Dihydrofolate reductase presented a chemically mixed site, where aromatic and aliphatic side chains lay among charged groups and exposed loop backbone. A binder had to cover the greasy surface without leaving polar groups stripped of water and short of partners.

The target sequence was: MIAAMANNRIIGKDNQMPWHLPADFAWFKRCTMGKPIVMGRKTYESIGRPLPGRLNIVISRDASLFIEGVTTVTSIEQAKQVAGDFDELMIIGGGTIYEFCLPQADSLYLTFIDADIEGDTQFPDWGDHWQIVEQEEYLKDDKNAYNMRFVCLEKV

The starting design, a helical minibinder of 67 residues, was: SPNYTLPELLKLGYEYDFLATNMDPSEFSEEFKKEMIRDLKQLMKKLGDPSDPRYINAKEVVEKLEQ

The two are predicted to dock like this:
């Protein structure tokens, strides 16, 4: 799973994006390129286009949903079937998909943004069965308003 | 629409910056590039401060699209 969060695991709302952080977008691209990506319909509508170099999979309860250049499925199990023999399937959100997929996740790619942001949606608490296998700090600059920490976690 | 609110322009700016990072500008139609540039220039005008990181990001996306 890949996600960016503010303090207290706040992931914000679709129409209130409190940060433009180009360094986080570059991290997202590095982590997802060449992998199947799985998202809810609302997350796809926010992106608005299929992302190149990645198999785009949208989960929706509407079995009749058709999107040009996107594979539509009704479950995470169906998403795994259509992805085939990939080493890693990336869950990119949103919040409901994170909650459902966290118990099955093997790896977490997290961005911790050093910001206190109001929001009513949180990334789920992953608990204490995870170990950090990679991390990188990014100091704020003229284009990135907040300090960030990029972390890869693996299940122990 | 030519009269977006600041919150709407901030949402568009986020989406356009994400797209410009994840896609090559050659993958956008000329009409879509013009739309993105127009909206980002409105965002810059509403922000008003050239030292604002959101202003700087919008300006850089416009420059990338105008190549």
């Amino acid at each position: 799973m890949i996600a960016a969060m503010a303090n207290n695991r706040i992931i914000g709302k679709d129409n209130q994006m409190p940060w433009h952080l180009p360094a986080d977008f570059a991290w997202f691209k590095r982590c997802t390129m060449g992998k199947p990506i799985v998202m809810g319909r609302k997350t796809y509508e926010s992106i608005g286009r299929p992302l190149p170099g990645r198999l785009n999979i949208v989960i929706s309860r509407d079995a009749s949903l058709f999107i040009e250049g996107v594979t539509t499925v009704t479950s995470i199990e169906q998403a795994k079937q259509v992805a085939g023999d990939f080493d890693e399937l990336m869950i990119i959100g949103g919040g409901t998909i994170y909650e459902f997929c966290l118990p099955q996740a093997d790896s977490l790619y997290l961005t911790f943004i050093d910001a206190d942001i109001e929001g009513d949606t949180q990334f789920p608490d992953w608990g204490d069965h995870w170990q950090i296998v990679e991390q990188e700090e990014y100091l704020k600059d003229d284009k990135n308003a907040y300090n960030m920490r990029f972390v890869c976690l693996e299940k122990v | 629409s030519p009269n977006y609110t600041l919150p709407e322009l901030l949402k568009l700016g986020y989406e356009y910056d994400f797209l410009a990072t994840n896609m090559d500008p050659s993958e956008f139609s000329e009409e879509f590039k013009k739309e993105m540039i127009r909206d980002l220039k409105q965002l810059m005008k509403k922000l008003g401060d050239p030292s604002d990181p959101r202003y700087i990001n919008a300006k850089e996306v416009v420059e990338k699209l105008e190549q």

All structures and binding outcomes described here came from computation, and none was measured. Each candidate was made from the baseline, meaning the best design up to that point, and compared with it.

## Candidate 1: N22Q

The prediction was that, should N22Q be made, recognition of the target would improve. In the binder's first helix, Asn22 had rested against target Phe28 and hydrogen-bonded to target Arg54. Gln22 kept both partners, although its backbone bond to Arg54 disappeared, and it also reached target Leu51 and hydrogen-bonded to the backbone of target Phe25. The extra methylene probably added packing while placing the amide better. N22Q entered the baseline.

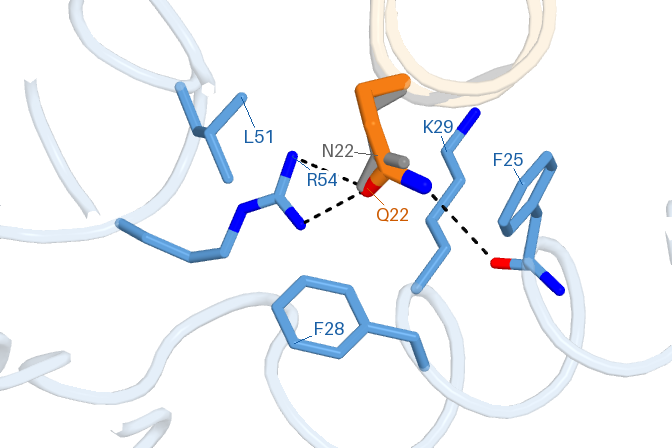
N22Q is shown with the old side chain in gray, the new one in orange, and target Phe25, Phe28, Lys29, Leu51 and Arg54 in blue. Here and below, any dashes link polar atoms that lie close in one sampled model; a bond that most other predictions lack is treated as absent in the text.

## Candidate 2: L43E

Following L43E, predicted binding was greatly reduced. Leu43, in the binder's second helix, had only grazed target His20, and the variant could not be placed reliably on the target. So slight a contact did not explain the loss. Perhaps the leucine supported the binder's own fold, where a charge would be costly.

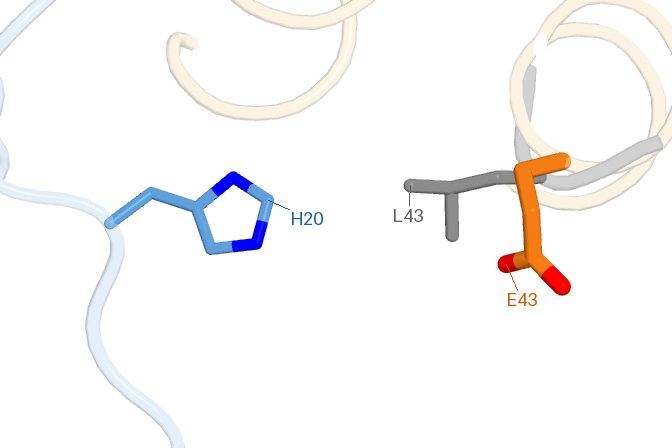
L43E is overlaid on the earlier pose near target His20.

## Candidate 3: Y14R and F18P

After Y14R and F18P, the computed affinity was far lower. Both positions lay in the first helix, where Tyr14 had contacted target Trp19, His20 and Phe25, and Phe18 had nestled among target Phe25, Phe28, Ile47 and Leu51. No dependable complex emerged. Removing the rings probably sacrificed hydrophobic packing, and proline, which lacks a backbone NH, may also have disrupted the helix.

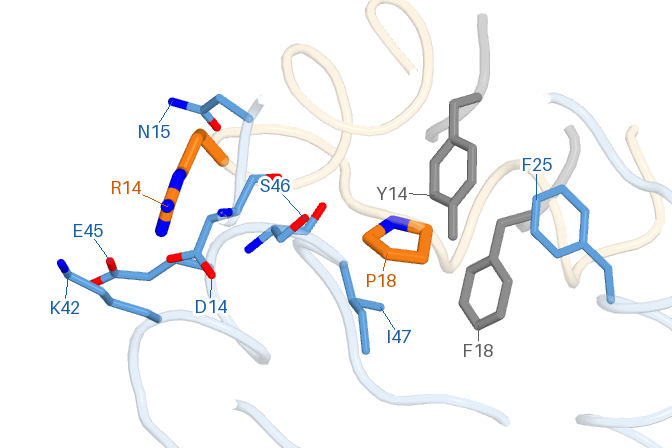
Y14R and F18P are overlaid on the earlier pose, with target residues including Phe25, Glu45, Ser46 and Ile47.

## Candidate 4: L19P and F32Y

The variant carrying L19P and F32Y was set against the baseline, and its modelled binding was far inferior. Binder Leu19 in the first helix and Phe32 in the second had both leaned on target Arg49, whose long side chain offers packing surface as well as charge. The variant's placement was uncertain. A proline within the helix was the likelier culprit, though the added hydroxyl could not be excluded.

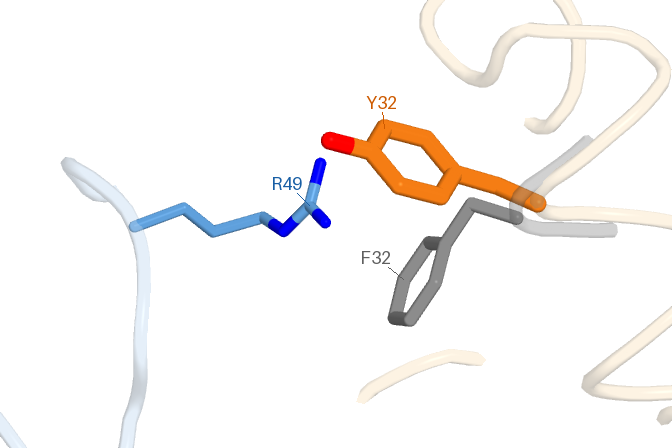
F32Y is superimposed on the earlier pose beside target Arg49.

## Candidate 5: L19N and E27Y

With L19N and E27Y, the modelled association seemed to deteriorate sharply. Binder Leu19 had lain against target Arg49, while the loop residue Glu27 had brushed target Arg49 and Pro52. No convincing arrangement replaced these contacts. Asparagine, like proline, suits helices poorly and cannot reproduce leucine's packing, which might explain both results at position 19, but neither edit was tested alone.

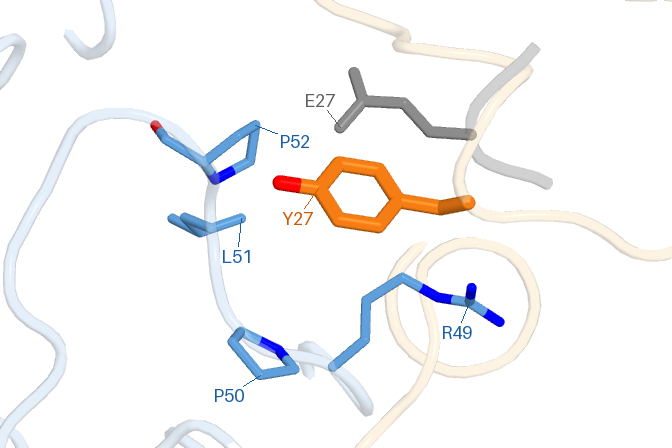
E27Y is overlaid on the earlier pose alongside target Arg49, Pro50, Leu51 and Pro52.

## Candidate 6: Q22L and F32Y

If Q22L and F32Y were applied, binding was expected to go down steeply. Binder Gln22 had hydrogen-bonded to target Arg54 and the Phe25 backbone, and binder Phe32 had met target Arg49. The variant had no well-defined binding position. Leucine's side chain cannot form hydrogen bonds, a plausible cause, yet F32Y had also figured in candidate 4 and remained suspect.

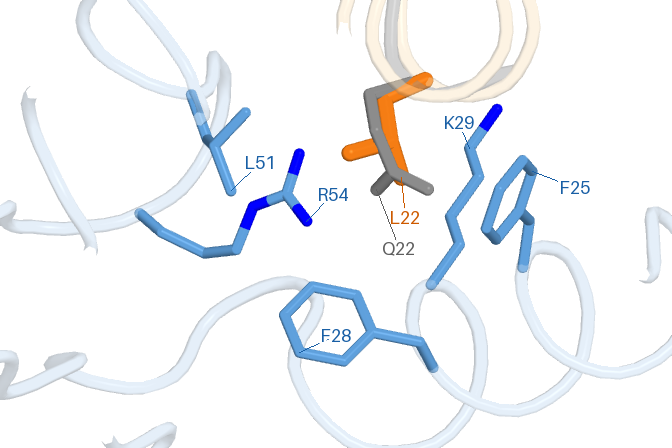
Q22L is shown among target Phe25, Phe28, Lys29, Leu51 and Arg54.

## Candidate 7: T21I and R54I

Should T21I and R54I be made, the calculation indicated, recognition would improve. In the first helix, Ile21 preserved threonine's contact with target Phe25 and its backbone hydrogen bond to target Lys29, and added target Pro22. In the third helix, the binder's own Arg54 had scarcely met target His20, whereas Ile54 settled against it. Binder Asp17 also gained a hydrogen bond to His20. Better nonpolar coverage was a reasonable explanation, though neither edit could claim it alone. Both were carried forward.

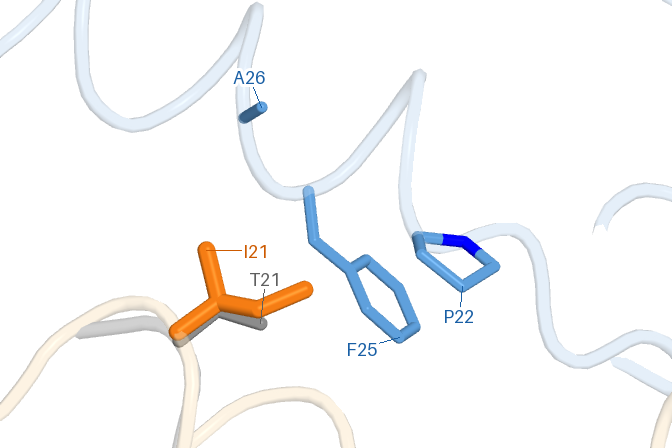
T21I is shown beside target Pro22, Phe25 and Ala26.

## Candidate 8: G13A and F18M

Following G13A and F18M, both in the first helix, computed binding was much reduced. Ala13, like the glycine before it, only skimmed target His20. Met18 retained target Phe25 and Ile47 but lost target Phe28 and Leu51. This pointed to position 18 without proving it, since a flexible methionine might fill the hydrophobic patch less completely than a broad ring.

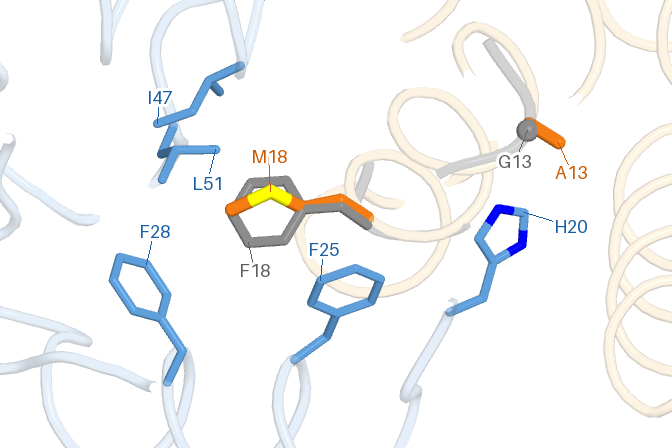
F18M and G13A are shown with target His20, Phe25, Phe28, Ile47 and Leu51.

## Candidate 9: F18M and Q22L

After F18M and Q22L, the predicted affinity was far lower. Binder Phe18 and Gln22, a helical turn apart, had shared target Phe25, Phe28 and Leu51. The new contacts could not be assigned with confidence. Both replacements were hydrophobic, suggesting that greasiness could not substitute for the ring's shape and the amide's hydrogen bonds.

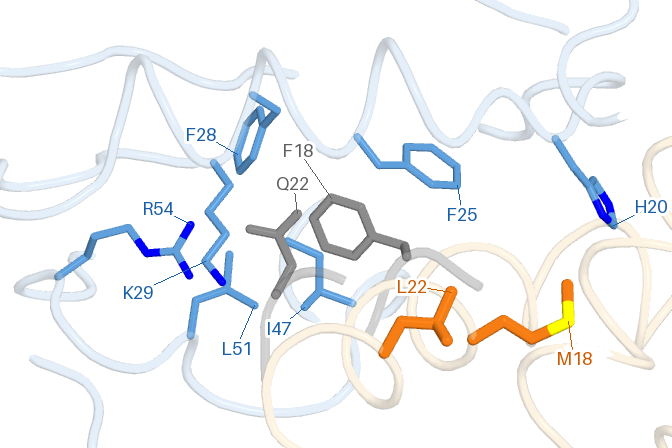
Q22L and F18M are overlaid on the earlier pose near target Phe25, Phe28, Ile47, Leu51 and Arg54.

## Candidate 10: Y14I and M23D

Set against the baseline, the variant with Y14I and M23D was far inferior in predicted binding. Binder Tyr14 had spanned target Met17, Trp19, His20 and Phe25, and Met23, in the binder's loop, had touched target Arg49 and Pro52. No reliable pose was found. Isoleucine probably lacked tyrosine's reach, and any attraction between the new aspartate and Arg49 was apparently insufficient.

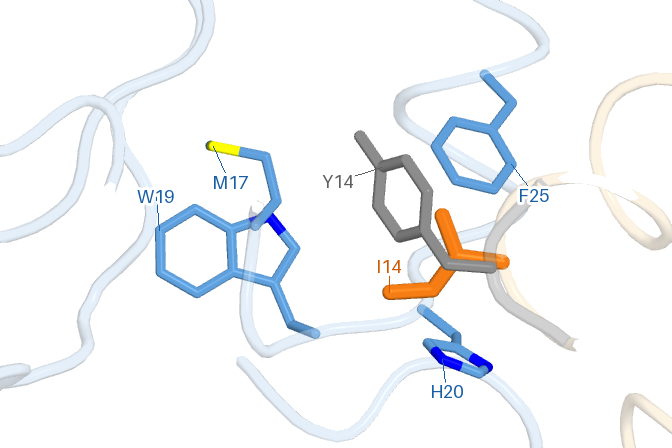
Y14I is superimposed on the earlier pose with target Met17, Trp19, His20 and Phe25.

## Candidate 11: L10I and F28N

With L10I and F28N, the computed association seemed to deteriorate severely. Leu10, in the first helix, had made a backbone hydrogen bond to target His20, and the binder's loop residue Phe28 had lightly touched target Arg49. The variant could not be positioned confidently. These contacts did not explain the result, which might have reflected packing within the binder.

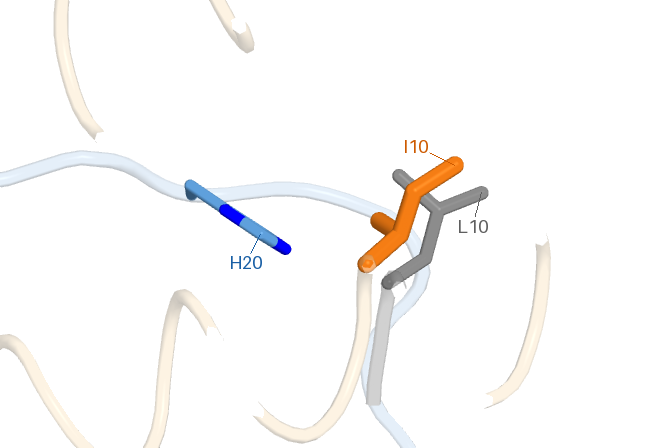
L10I is overlaid on the earlier pose beside target His20.

## Candidate 12: F18Y and E27N

If F18Y and E27N were applied, binding was predicted to fall a long way. Binder Phe18 had occupied the patch formed by target Phe25, Phe28, Ile47 and Leu51, while binder Glu27 had rested on target Pro52. The new complex was poorly defined. Tyrosine's hydroxyl may have been crowded or buried without a partner, although E27N could have contributed.

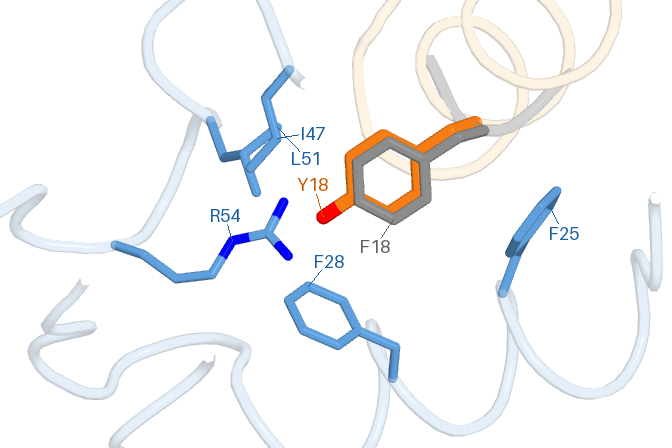
F18Y is overlaid on the earlier pose among target Phe25, Phe28, Ile47, Leu51 and Arg54.

## Candidate 13: E15Y and E60A

Should E15Y and E60A be made, recognition was predicted to continue roughly unaltered. In the first helix, Glu15 had hardly reached target Ser46, whereas Tyr15 lay against Ser46 and Ile47. In the third helix, Ala60 gave up glutamate's salt bridge to target Lys143. A gain and a loss may have cancelled, or both may have been minor. Neither edit was kept.

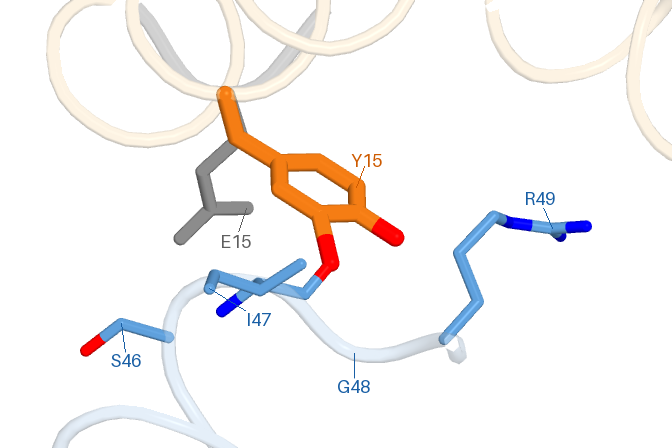
E15Y is shown beside target Ser46, Ile47, Gly48 and Arg49.

## Candidate 14: E15R and D17T

Following E15R and D17T in the first helix, predicted binding was enhanced. Where Glu15 had merely grazed target Ser46, Arg15 hydrogen-bonded to the backbone of target Glu45 and Ser46 and contacted Ile47. Arginine can donate hydrogen bonds to backbone carbonyls, which a carboxylate cannot, and this probably helped. Thr17 stayed against target Phe25 but lost aspartate's bond to target His20, and binder Met23 lost contact with target Arg49. Both edits joined the baseline, their separate effects unknown.

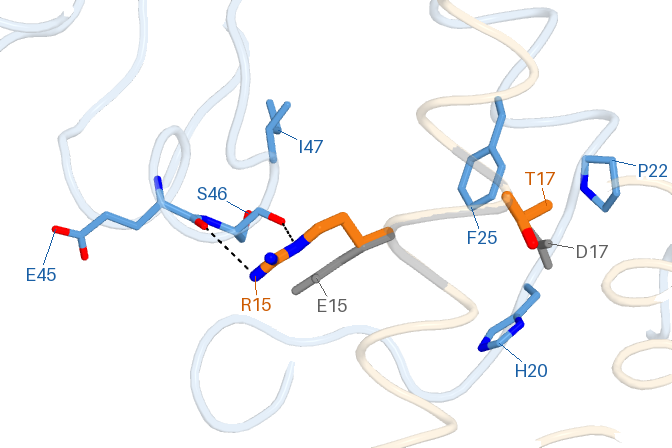
D17T and E15R are shown with target His20, Pro22, Phe25, Glu45, Ser46 and Ile47.

## Candidate 15: R15I and N57Q

After R15I and N57Q, the modelled affinity was lower. Binder Ile15 touched only target Ser46, without arginine's hydrogen bonds. In the third helix, Gln57 kept target Pro22 but lost asparagine's packing against target Lys143 and its bond to that residue's backbone. Elsewhere, binder Met23 regained target Arg49 and binder Tyr14 lost target Met17. The missing bonds to the target backbone offered a likely explanation.

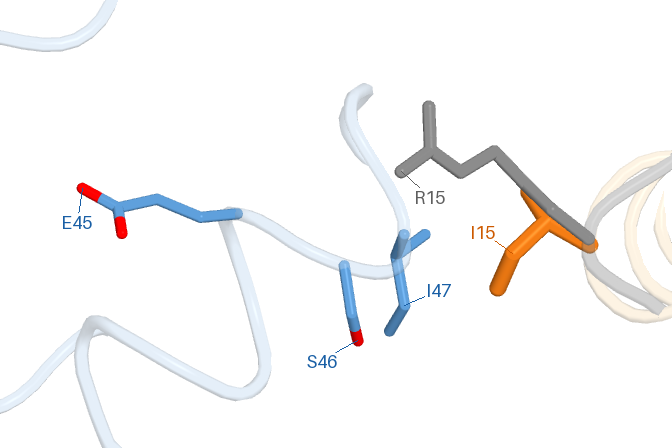
R15I is shown beside target Glu45, Ser46 and Ile47.

## Candidate 16: Q22I and F28L

The variant with Q22I and F28L was set against the baseline, and its computed binding was inferior. Binder Ile22 still met target Phe28, Lys29 and Leu51, but glutamine's hydrogen bonds to target Phe25 and Arg54 were gone. In the binder's loop, Leu28 brushed target Arg49, where phenylalanine had made no consistent contact. As with Q22L, losing the amide was the probable, though not isolated, cause.

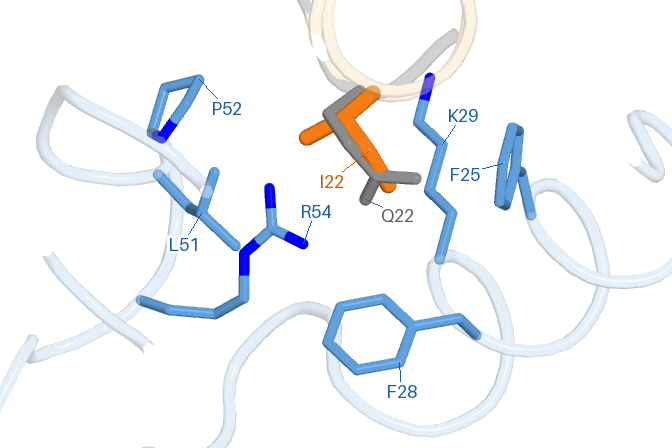
Q22I is shown among target Phe25, Phe28, Lys29, Leu51, Pro52 and Arg54.

## What the predictions favored

The best design was candidate 14, which carried E15R, D17T, T21I, N22Q and R54I and was predicted to bind far better than the start, with a confidently modelled interface.

Its sequence was: SPNYTLPELLKLGYRYTFLAIQMDPSEFSEEFKKEMIRDLKQLMKKLGDPSDPIYINAKEVVEKLEQ

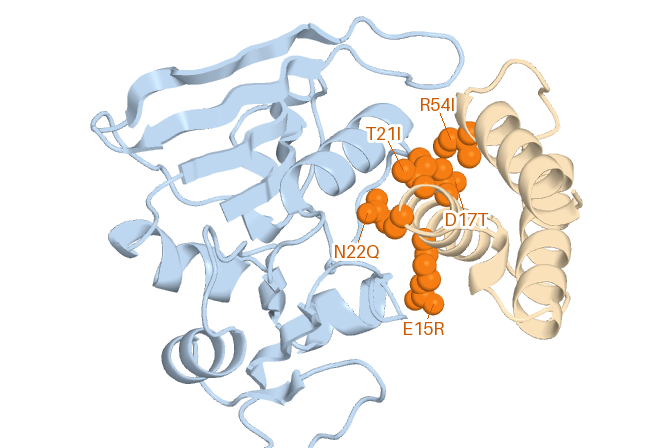
The final complex is shown with the target in pale blue, the binder in pale orange, and side chains that differ from the start as orange spheres.

The predictions favored an interface carried by the binder's first helix, with Tyr14 across target Met17, Trp19, His20 and Phe25, and Phe18 among target Phe25, Phe28, Ile47 and Leu51. Around these rings they favored long hydrogen-bonding side chains: glutamine at 22 for target Arg54 and the Phe25 backbone, the only gain traced to a single edit, and arginine at 15 for the backbone of target Glu45 and Ser46.

Paired edits supported isoleucines at binder positions 21 and 54, nonpolar Leu19 and Phe32 against target Arg49, and Asn57 at the backbone of target Lys143. The predictions argued against prolines in the first helix, glutamate at 43, purely hydrophobic residues at 22, and the tested replacements of either central ring, even tyrosine at 18, though of these only L43E was tried alone.